# Swaps in a minibinder against an ABM domain-containing protein

The target is an ABM domain-containing protein from Actinomycetes.

Target sequence: MPTPQPTPPTKTQPAPPPEASSGSSVFRVLLRMQIHSGMEQEFEQTWFQVGQAVTDHPANLGQWLARSQEEEGVYYIVSDWADEQRFREFEHSQGHLAHRTRLHPFRSGGTMTTMQVVYAMTGTGTDPR

Starting binder: PESYLQVLFRFMDLRKKYGISEKNRKEFYKSLAEFEEKMFKKGKLTPESLEKFLKKLLEKFKQ

In silico complex, binder last:
Amino acid sequence: MPTPQPTPPTKTQPAPPPEASSGSSVFRVLLRMQIHSGMEQEFEQTWFQVGQAVTDHPANLGQWLARSQEEEGVYYIVSDWADEQRFREFEHSQGHLAHRTRLHPFRSGGTMTTMQVVYAMTGTGTDPR
Amino acid sequence: PESYLQVLFRFMDLRKKYGISEKNRKEFYKSLAEFEEKMFKKGKLTPESLEKFLKKLLEKFKQ
């Protein structure tokens, strides 16, 4: 009797973290976005639909959308980059222009914080299914 | 200097402070998208040109 295979992911697979000592630090962008009441589901779907333009960039190491558990209508986006310069170049690119245009109508407010990742630690969890 | 996204988000907060109506917010976003596309094609879309445009756009909707 064959053993059951793990269920494949339905949307995206977690990217492995970058190696901490590969010669460059991870540049991290944290966006806090307030979404108009009643537009949350459409925002989540649109963000996922347009996000491939970001993750297709060779300097993008991954991004995540998370809904705040404390503040209604608030979302956080984490976007990791190989370096700041390539992120800044992407900000001025056609790809970013096209995708931020799709997201303008959902936001009632937002902030951006940038940071250098100092340490990264890979989890060793092997939770059985 | 501020990046493009930092300018954009700063003005999104200011738009909220001006109390722009839901209808005028839609017109605001349409005007912003048209500006960005036009200036990108001209090679003139910068944090500086965005800031100048957004100041004018906000003043338009205050009146």
């Amino acid at each position: 009797m064959p053993t059951p295979q793990p269920t494949p992911p339905t949307k995206t697979q977690p990217a492995p973290p970058p190696e901490a000592s590969s010669g460059s630090s991870v540049f991290r962008v944290l966006l806090r976005m307030q979404i108009h009441s009643g537009m949350e589901q459409e925002f989540e779907q649109t963000w996922f639909q347009v996000g491939q333009a970001v993750t297709d960039h060779p300097a993008n190491l991954g991004q995540w959308l998370a809904r705040s558990q404390e503040e209604e209508g608030v979302y956080y986006i984490v976007s990791d980059w190989a370096d700041e310069q390539r992120f800044r170049e992407f900000e001025h690119s056609q790809g970013h222009l096209a995708h931020r245009t799709r997201l303008h109508p959902f936001r009632s407010g937002g902030t951006m914080t940038t940071m250098q990742v100092v340490y990264a630690m890979t989890g060793t969890g092997t939770d059985p299914r | 200097p501020e990046s493009y996204l930092q300018v954009l988000f700063r003005f999104m907060d200011l738009r909220k402070k001006y109390g722009i109506s839901e209808k005028n917010r839609k017109e605001f976003y349409k005007s912003l998208a048209e500006f960005e596309e036009k200036m990108f094609k001209k090679g003139k879309l910068t944090p500086e040109s965005l800031e100048k445009f957004l100041k004018k756009l906000l003043e338009k909707f205050k009146q």

All structures and effects on binding described here come from computation, not from experiment.

## Y4H + S21L

The starting binder has no reliable modelled position on the target, so neither Y4 in its first helix nor S21 in its second has contacts to report. What do Y4H + S21L do?

Result: The modelled interface improves greatly, and this variant becomes the running best. H4 lies against target H92 and R100, and L21 against target H36 and S108. Each helix may gain a foothold, though neither swap can be credited alone.

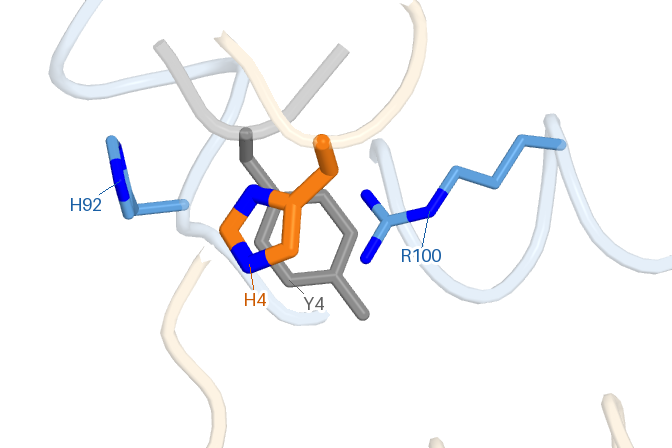
Y4H beside target H92 and R100, with the old side chain in gray, the new one in orange and the target's residues in blue. Each close-up shows one of several predicted models, with close polar atoms joined by dashes; the text goes by what most predictions agree on, which may be fewer bonds.

## L21Y + Y29S + F40N

In binder helix 2, L21 touches target H36 and S108, while F40 covers target S93, Q94 and L97. Y29 rests on target H104 and P105 and hydrogen-bonds to target H36 and the R107 backbone. How does L21Y + Y29S + F40N fare?

Result: Predicted binding is sharply reduced. The binder can no longer be placed reliably, perhaps because small polar groups cannot cover the surface that two aromatic rings did.

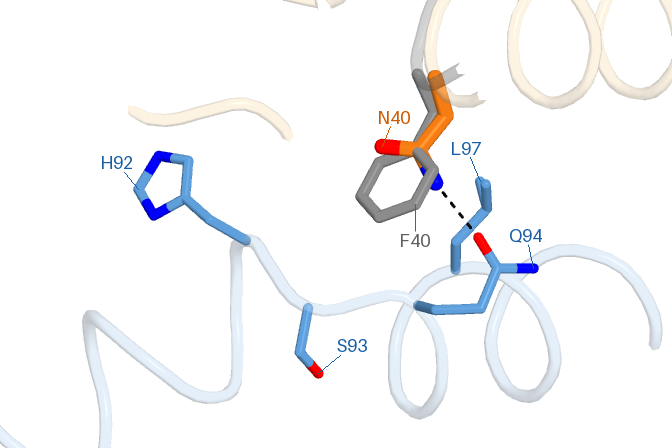
F40N with target H92, S93, Q94 and L97.

## D13N + L32N

Binder D13, in helix 1, has no lasting target contact, and L32, in helix 2, leans on target H104. What if both become asparagine?

Result: The modelled interface deteriorates. N13 hydrogen-bonds to the target G110 backbone and binder L5 and F9 gain contacts, but N32 only grazes target H104. Hydrogen bonds from binder Q6 to the target M112 backbone and from binder E36 to target H104 disappear. The losses apparently outweigh the gains.

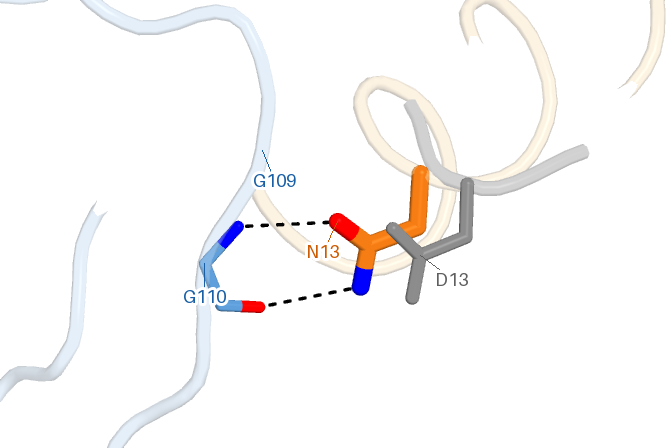
D13N with target G109 and G110.

## L5D + M12Y

On binder helix 1, L5 meets target H96, and M12 lies along target R107, S108 and G109. What follows from L5D + M12Y?

Result: This variant is expected to be a much weaker binder. It has no dependable placement. Aspartate may be costly to bury, or a rigid tyrosine may not fit where flexible methionine does.

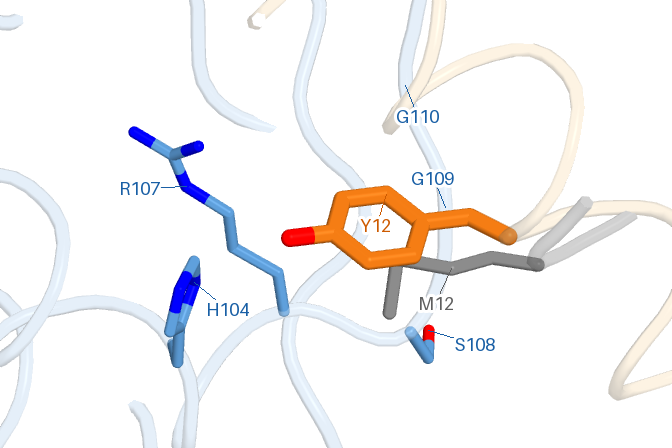
M12Y with target H104, R107, S108, G109 and G110.

## K16F + L32R

Binder K16, in helix 1, touches target S108, and binder L32 touches target H104. K16F + L32R removes a positive charge from one helix and adds one to the other. What is the effect?

Result: The modelled interface deteriorates severely. No trustworthy contacts remain to show why, though the rigid ring or the long, charged arginine could crowd its neighbors.

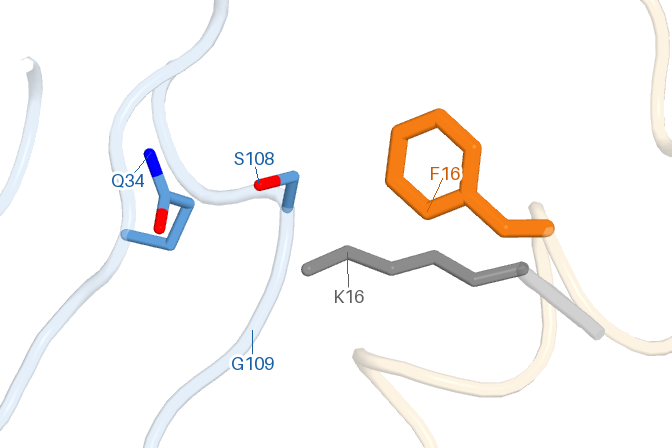
K16F with target Q34, S108 and G109.

## H4Y + L5D

Binder H4 sits against target H92 and R100, and L5 against target H96. What happens when the original tyrosine returns with an aspartate beside it?

Result: Predicted binding is greatly reduced, with no clear binding position. Both variants containing L5D fare badly, which suggests that a charge is unwelcome there, although H4Y may contribute.

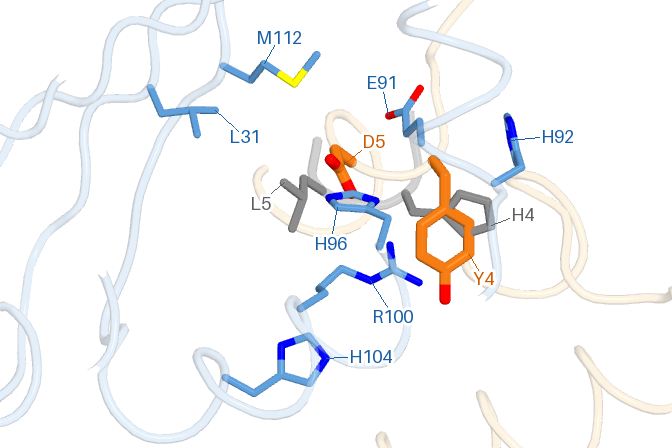
H4Y + L5D with target L31, E91, H92, H96, R100, H104 and M112.

## H4N + F9T + F40D

F9, in binder helix 1, lies across target R107, G109, G110 and T111. H4 touches target H92 and R100, and F40 touches target S93, Q94 and L97. What does H4N + F9T + F40D change?

Result: A far weaker binder is expected. The model cannot settle on a complex, plausibly because three rings give way to smaller polar groups. Glycines leave backbone exposed, a surface that a flat ring like F9 covers well.

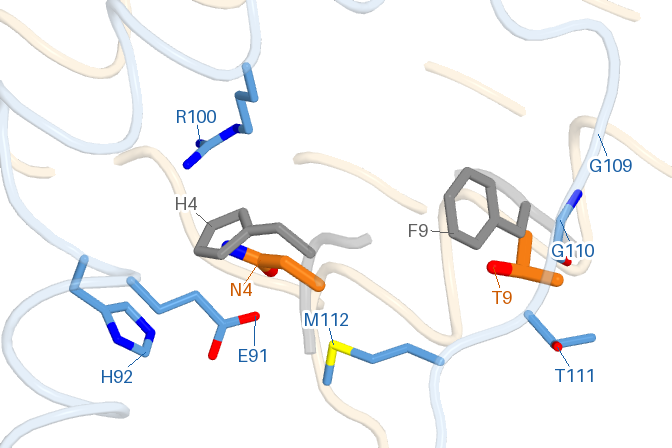
H4N + F9T, overlaid on the running best's pose, with target E91, H92, R100, G109, G110, T111 and M112.

## F9S + L21Y + F40S

Binder F9 covers the target strand around G110, L21 meets target H36 and S108, and F40 meets target S93, Q94 and L97. How do two serines and a tyrosine compare?

Result: The modelled interface deteriorates greatly, leaving the binder's position uncertain. Serine probably supplies too little nonpolar surface to replace phenylalanine, but the part played by L21Y cannot be separated.

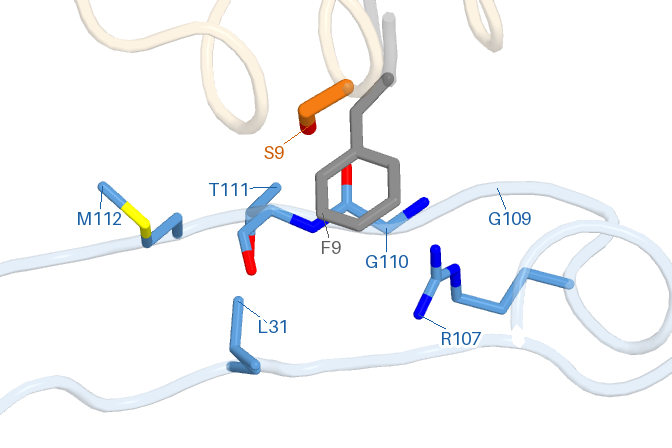
F9S, overlaid on the running best's pose, with target L31, R107, G109, G110, T111 and M112.

## L21T + Y29F

Binder L21 contacts target H36 and S108. Y29 rests on target H104 and P105 and hydrogen-bonds to target H36 and the R107 backbone. Where does L21T + Y29F lead?

Result: Predicted binding is much reduced, and no reliable complex emerges. Threonine is smaller than leucine and less suited to a helix, which may matter here. The swap at 29 removes a hydroxyl, but this variant cannot show whether that is costly.

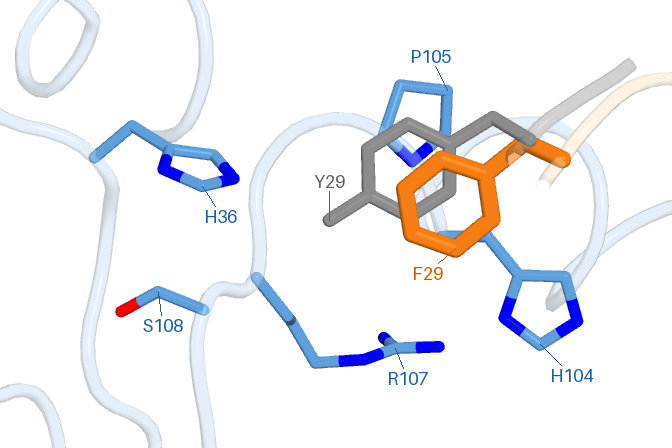
Y29F with target H36, H104, P105, R107 and S108.

## L5F + F9Y + L21Q

Binder L5 touches target H96, F9 the target strand around G110, and L21 target H36 and S108. What comes of enlarging the first and making the others more polar?

Result: The variant is expected to bind far more weakly. Without a credible placement the cause stays open, though extra bulk at 5 or a buried hydroxyl at 9 could unseat helix 1.

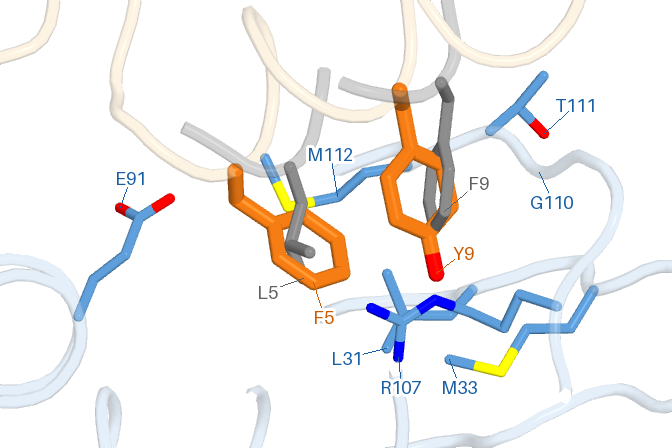
L5F + F9Y with target L31, M33, E91, R107, G110, T111 and M112.

## Q6I + L8E + E37I

In binder helix 1, Q6 lies on target M112 and hydrogen-bonds to its backbone, while L8 touches target H104. E37, in helix 2, just brushes target L97. How does Q6I + L8E + E37I perform?

Result: The modelled interface deteriorates sharply, with no settled arrangement. Isoleucine's side chain cannot replace the Q6 hydrogen bond, one possible cause alongside the new charge at 8.

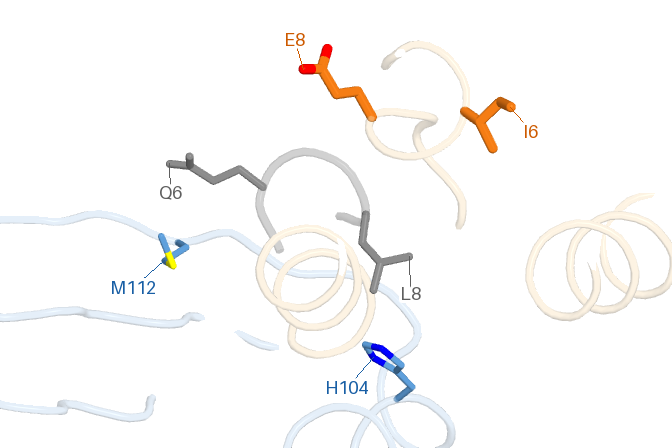
Q6I + L8E, overlaid on the running best's pose, with target H104 and M112.

## S3A + E36I

S3, in the binder's opening loop, hydrogen-bonds to target E91. E36, in helix 2, touches target L97, forms a salt bridge with target R100 and hydrogen-bonds to target H104. What if both become nonpolar?

Result: Predicted binding is heavily reduced. The binder has no secure position, probably because neither new side chain can make those polar links.

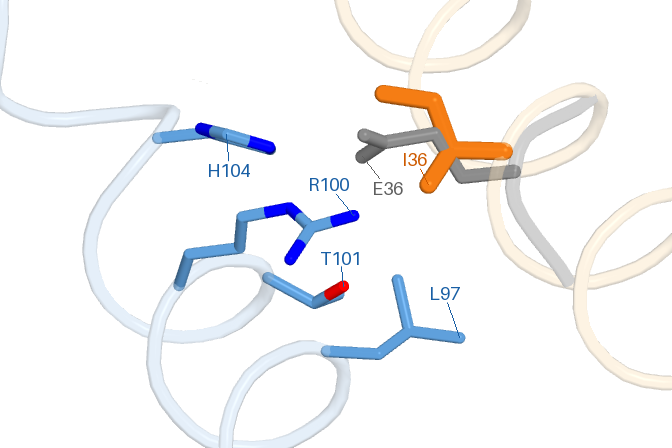
E36I, overlaid on the running best's pose, with target L97, R100, T101 and H104.

## L5T + E36Y

Binder L5 meets target H96, and E36 engages target L97, R100 and H104. What do threonine and tyrosine do in their places?

Result: A much weaker binder is predicted, again without a dependable complex. Both variants that replace E36 remove the charge facing target R100, hinting that the salt bridge matters, though each includes another swap.

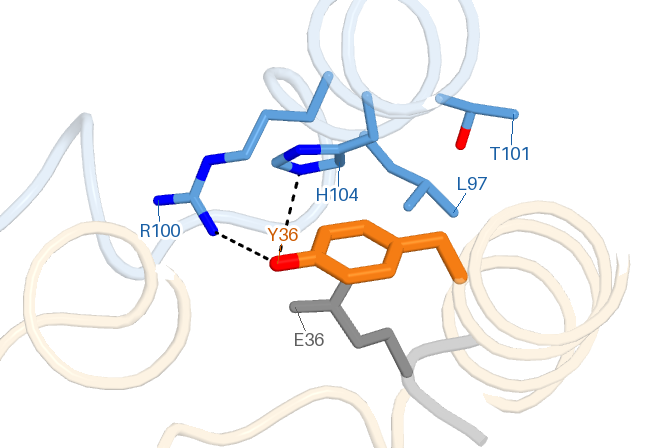
E36Y with target L97, R100, T101 and H104.

## L8Q + D13E + R15M

Within binder helix 1, L8 rests on target H104, while D13 and R15 make no persistent target contact. What is the effect of L8Q + D13E + R15M?

Result: Predicted binding is improved, and all three swaps enter the running best. Q8 hydrogen-bonds to target H104 and E13 to the target G110 backbone, while M15 has no steady partner. Hydrogen bonding to target E91 shifts from binder S3 to H4. Glutamine's amide and glutamate's longer reach may explain the gain, but no swap is tested alone.

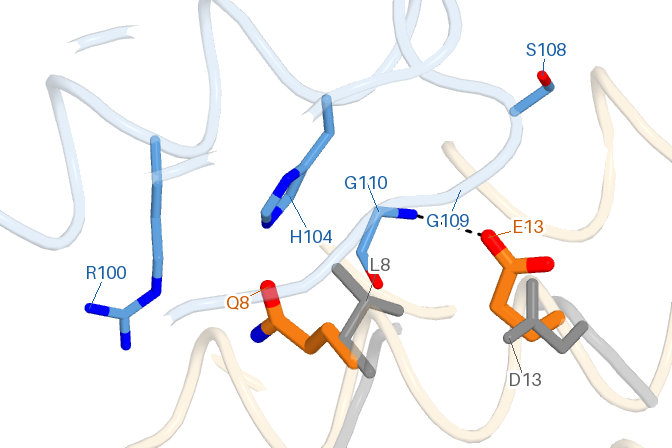
L8Q + D13E with target R100, H104, S108, G109 and G110.

## R25T + F40N

In binder helix 2, R25 lies against target H36 and hydrogen-bonds to it, and F40 covers target S93, Q94 and L97. How does R25T + F40N compare with the running best?

Result: The modelled interface deteriorates drastically. No reliable placement survives, perhaps because the shorter side chains release both ends of the helix.

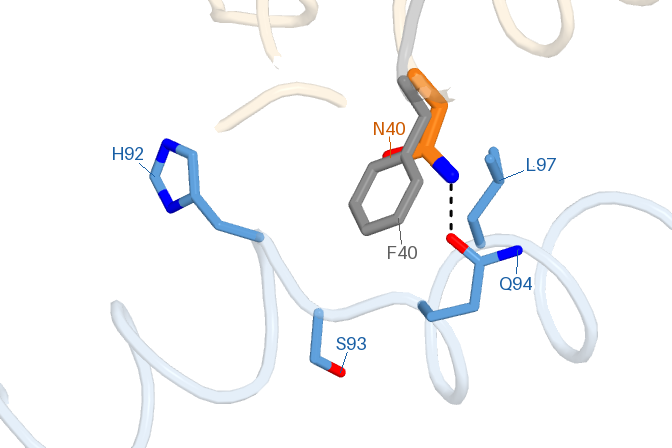
F40N with target H92, S93, Q94 and L97.

## K16M + Y29F

Binder K16 now hydrogen-bonds to the target S108 backbone. Y29 still bonds to target H36 and the R107 backbone while resting on target H104 and P105. What happens with K16M + Y29F?

Result: This variant is expected to be a stronger binder and becomes the running best. Those hydrogen bonds vanish, but M16 lies against target S108 and F29 stays on target H104 and P105. Binder L5 gains contact with target M112, binder F9 with target M33, and binder S3 regains its bond to target E91 as H4 loses some contact there.

Better nonpolar packing may repay the lost bonds. The Y29 hydroxyl is dispensable here, which casts suspicion on L21T in L21T + Y29F, although the surrounding sequence differs.

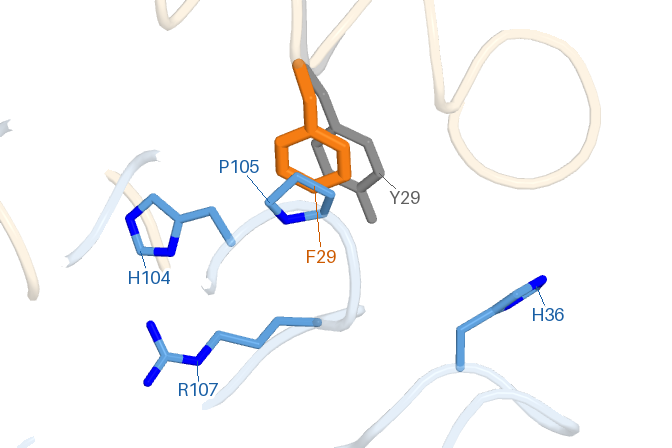
Y29F with target H36, H104, P105 and R107.

## P1M + H4D

P1, at the binder's tip, has no stable target contact. H4 touches target H92 and hydrogen-bonds through its own backbone to target E91. What does P1M + H4D do?

Result: Predicted binding is essentially unchanged, so the running best stays. M1 finds no steady partner, and D4 forms a salt bridge with target R100. The backbones of binder residues 4 and 5 lose their bonds to target E91, which may cancel the benefit.

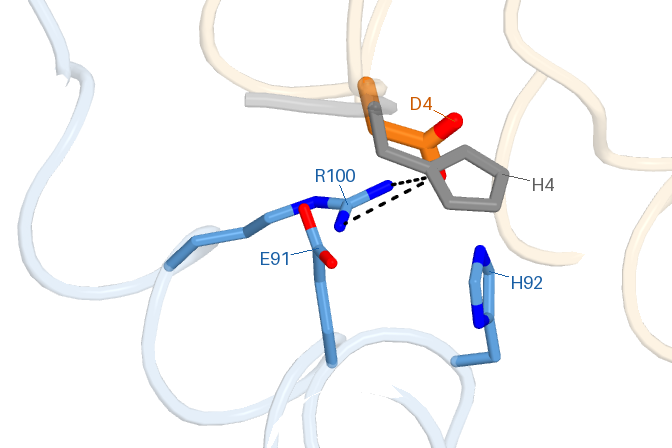
H4D with target E91, H92 and R100.

## F9Y + R25D

Binder F9 contacts target M33, R107, G109, G110 and T111. R25 now hydrogen-bonds to target H36 and S108 and to the backbones of target P105 and R107. How does F9Y + R25D fare?

Result: Predicted binding is greatly reduced, and the binder's position becomes unclear. Aspartate lacks arginine's reach and hydrogen-bond donors, a likely cost, and the Y9 hydroxyl may also fit poorly.

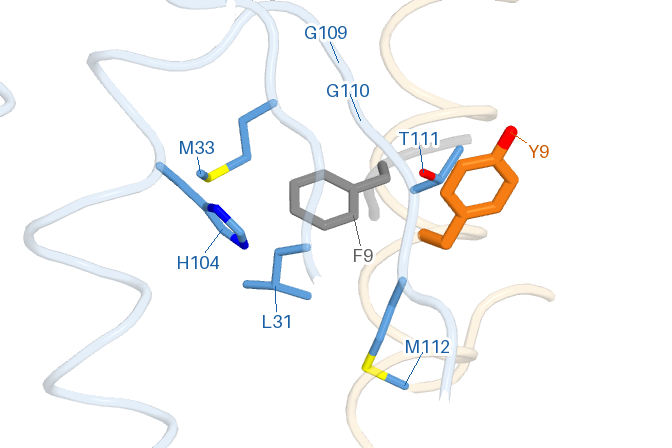
F9Y, overlaid on the running best's pose, with target L31, M33, H104, G109, G110, T111 and M112.

## Y4H + L8Q + D13E + R15M + K16M + S21L + Y29F

The best design overall is the one reached with K16M + Y29F. It carries these seven swaps and has a confidently modelled interface, with predicted binding greatly improved over the start.

Final binder: PESHLQVQFRFMELMMKYGILEKNRKEFFKSLAEFEEKMFKKGKLTPESLEKFLKKLLEKFKQ

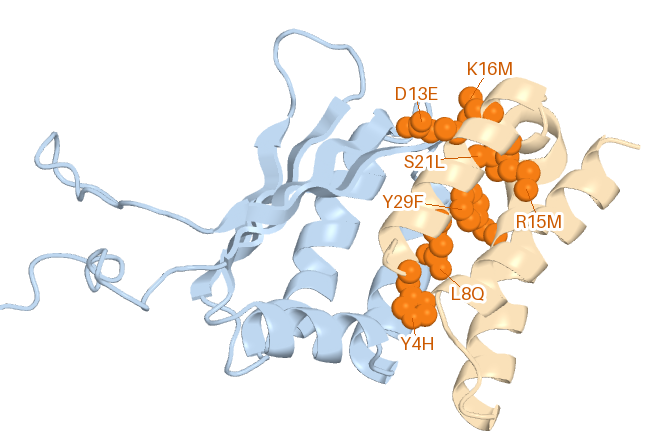
The final complex, with the target in pale blue, the binder in pale orange and side chains that differ from the start as orange spheres.

## What this target wants from a binder

The predictions favor two helices that present nonpolar side chains to the target. In helix 1, L5 meets target L31 and M112, F9 covers target M33 and the strand around G110, M12 lies on target H104, R107 and G109, and M16 touches target S108. In helix 2, F29 rests on target H104 and P105, and F40 on target S93, Q94 and L97.

They also favor polar groups that reach specific partners: R25 to target H36 and the backbone at P105 and R107, E36 to target R100, Q8 to target H104, and Q6 and E13 to the target backbone at M112 and G110, respectively. Binder S3 and the backbone at 4 and 5 hold target E91. Binder position 4 appears to accept histidine or aspartate. Leucine is the safer choice at 21, since every variant replacing it fares badly, although the final contacts do not explain this.

The predictions disfavor variants with small polar residues at binder positions 5, 9 or 40, tyrosine at 9, a short side chain at 25, a polar or charged one at 32, or no acid at 36. Because every variant combines swaps, these are patterns across variants and do not establish the effect of any single swap.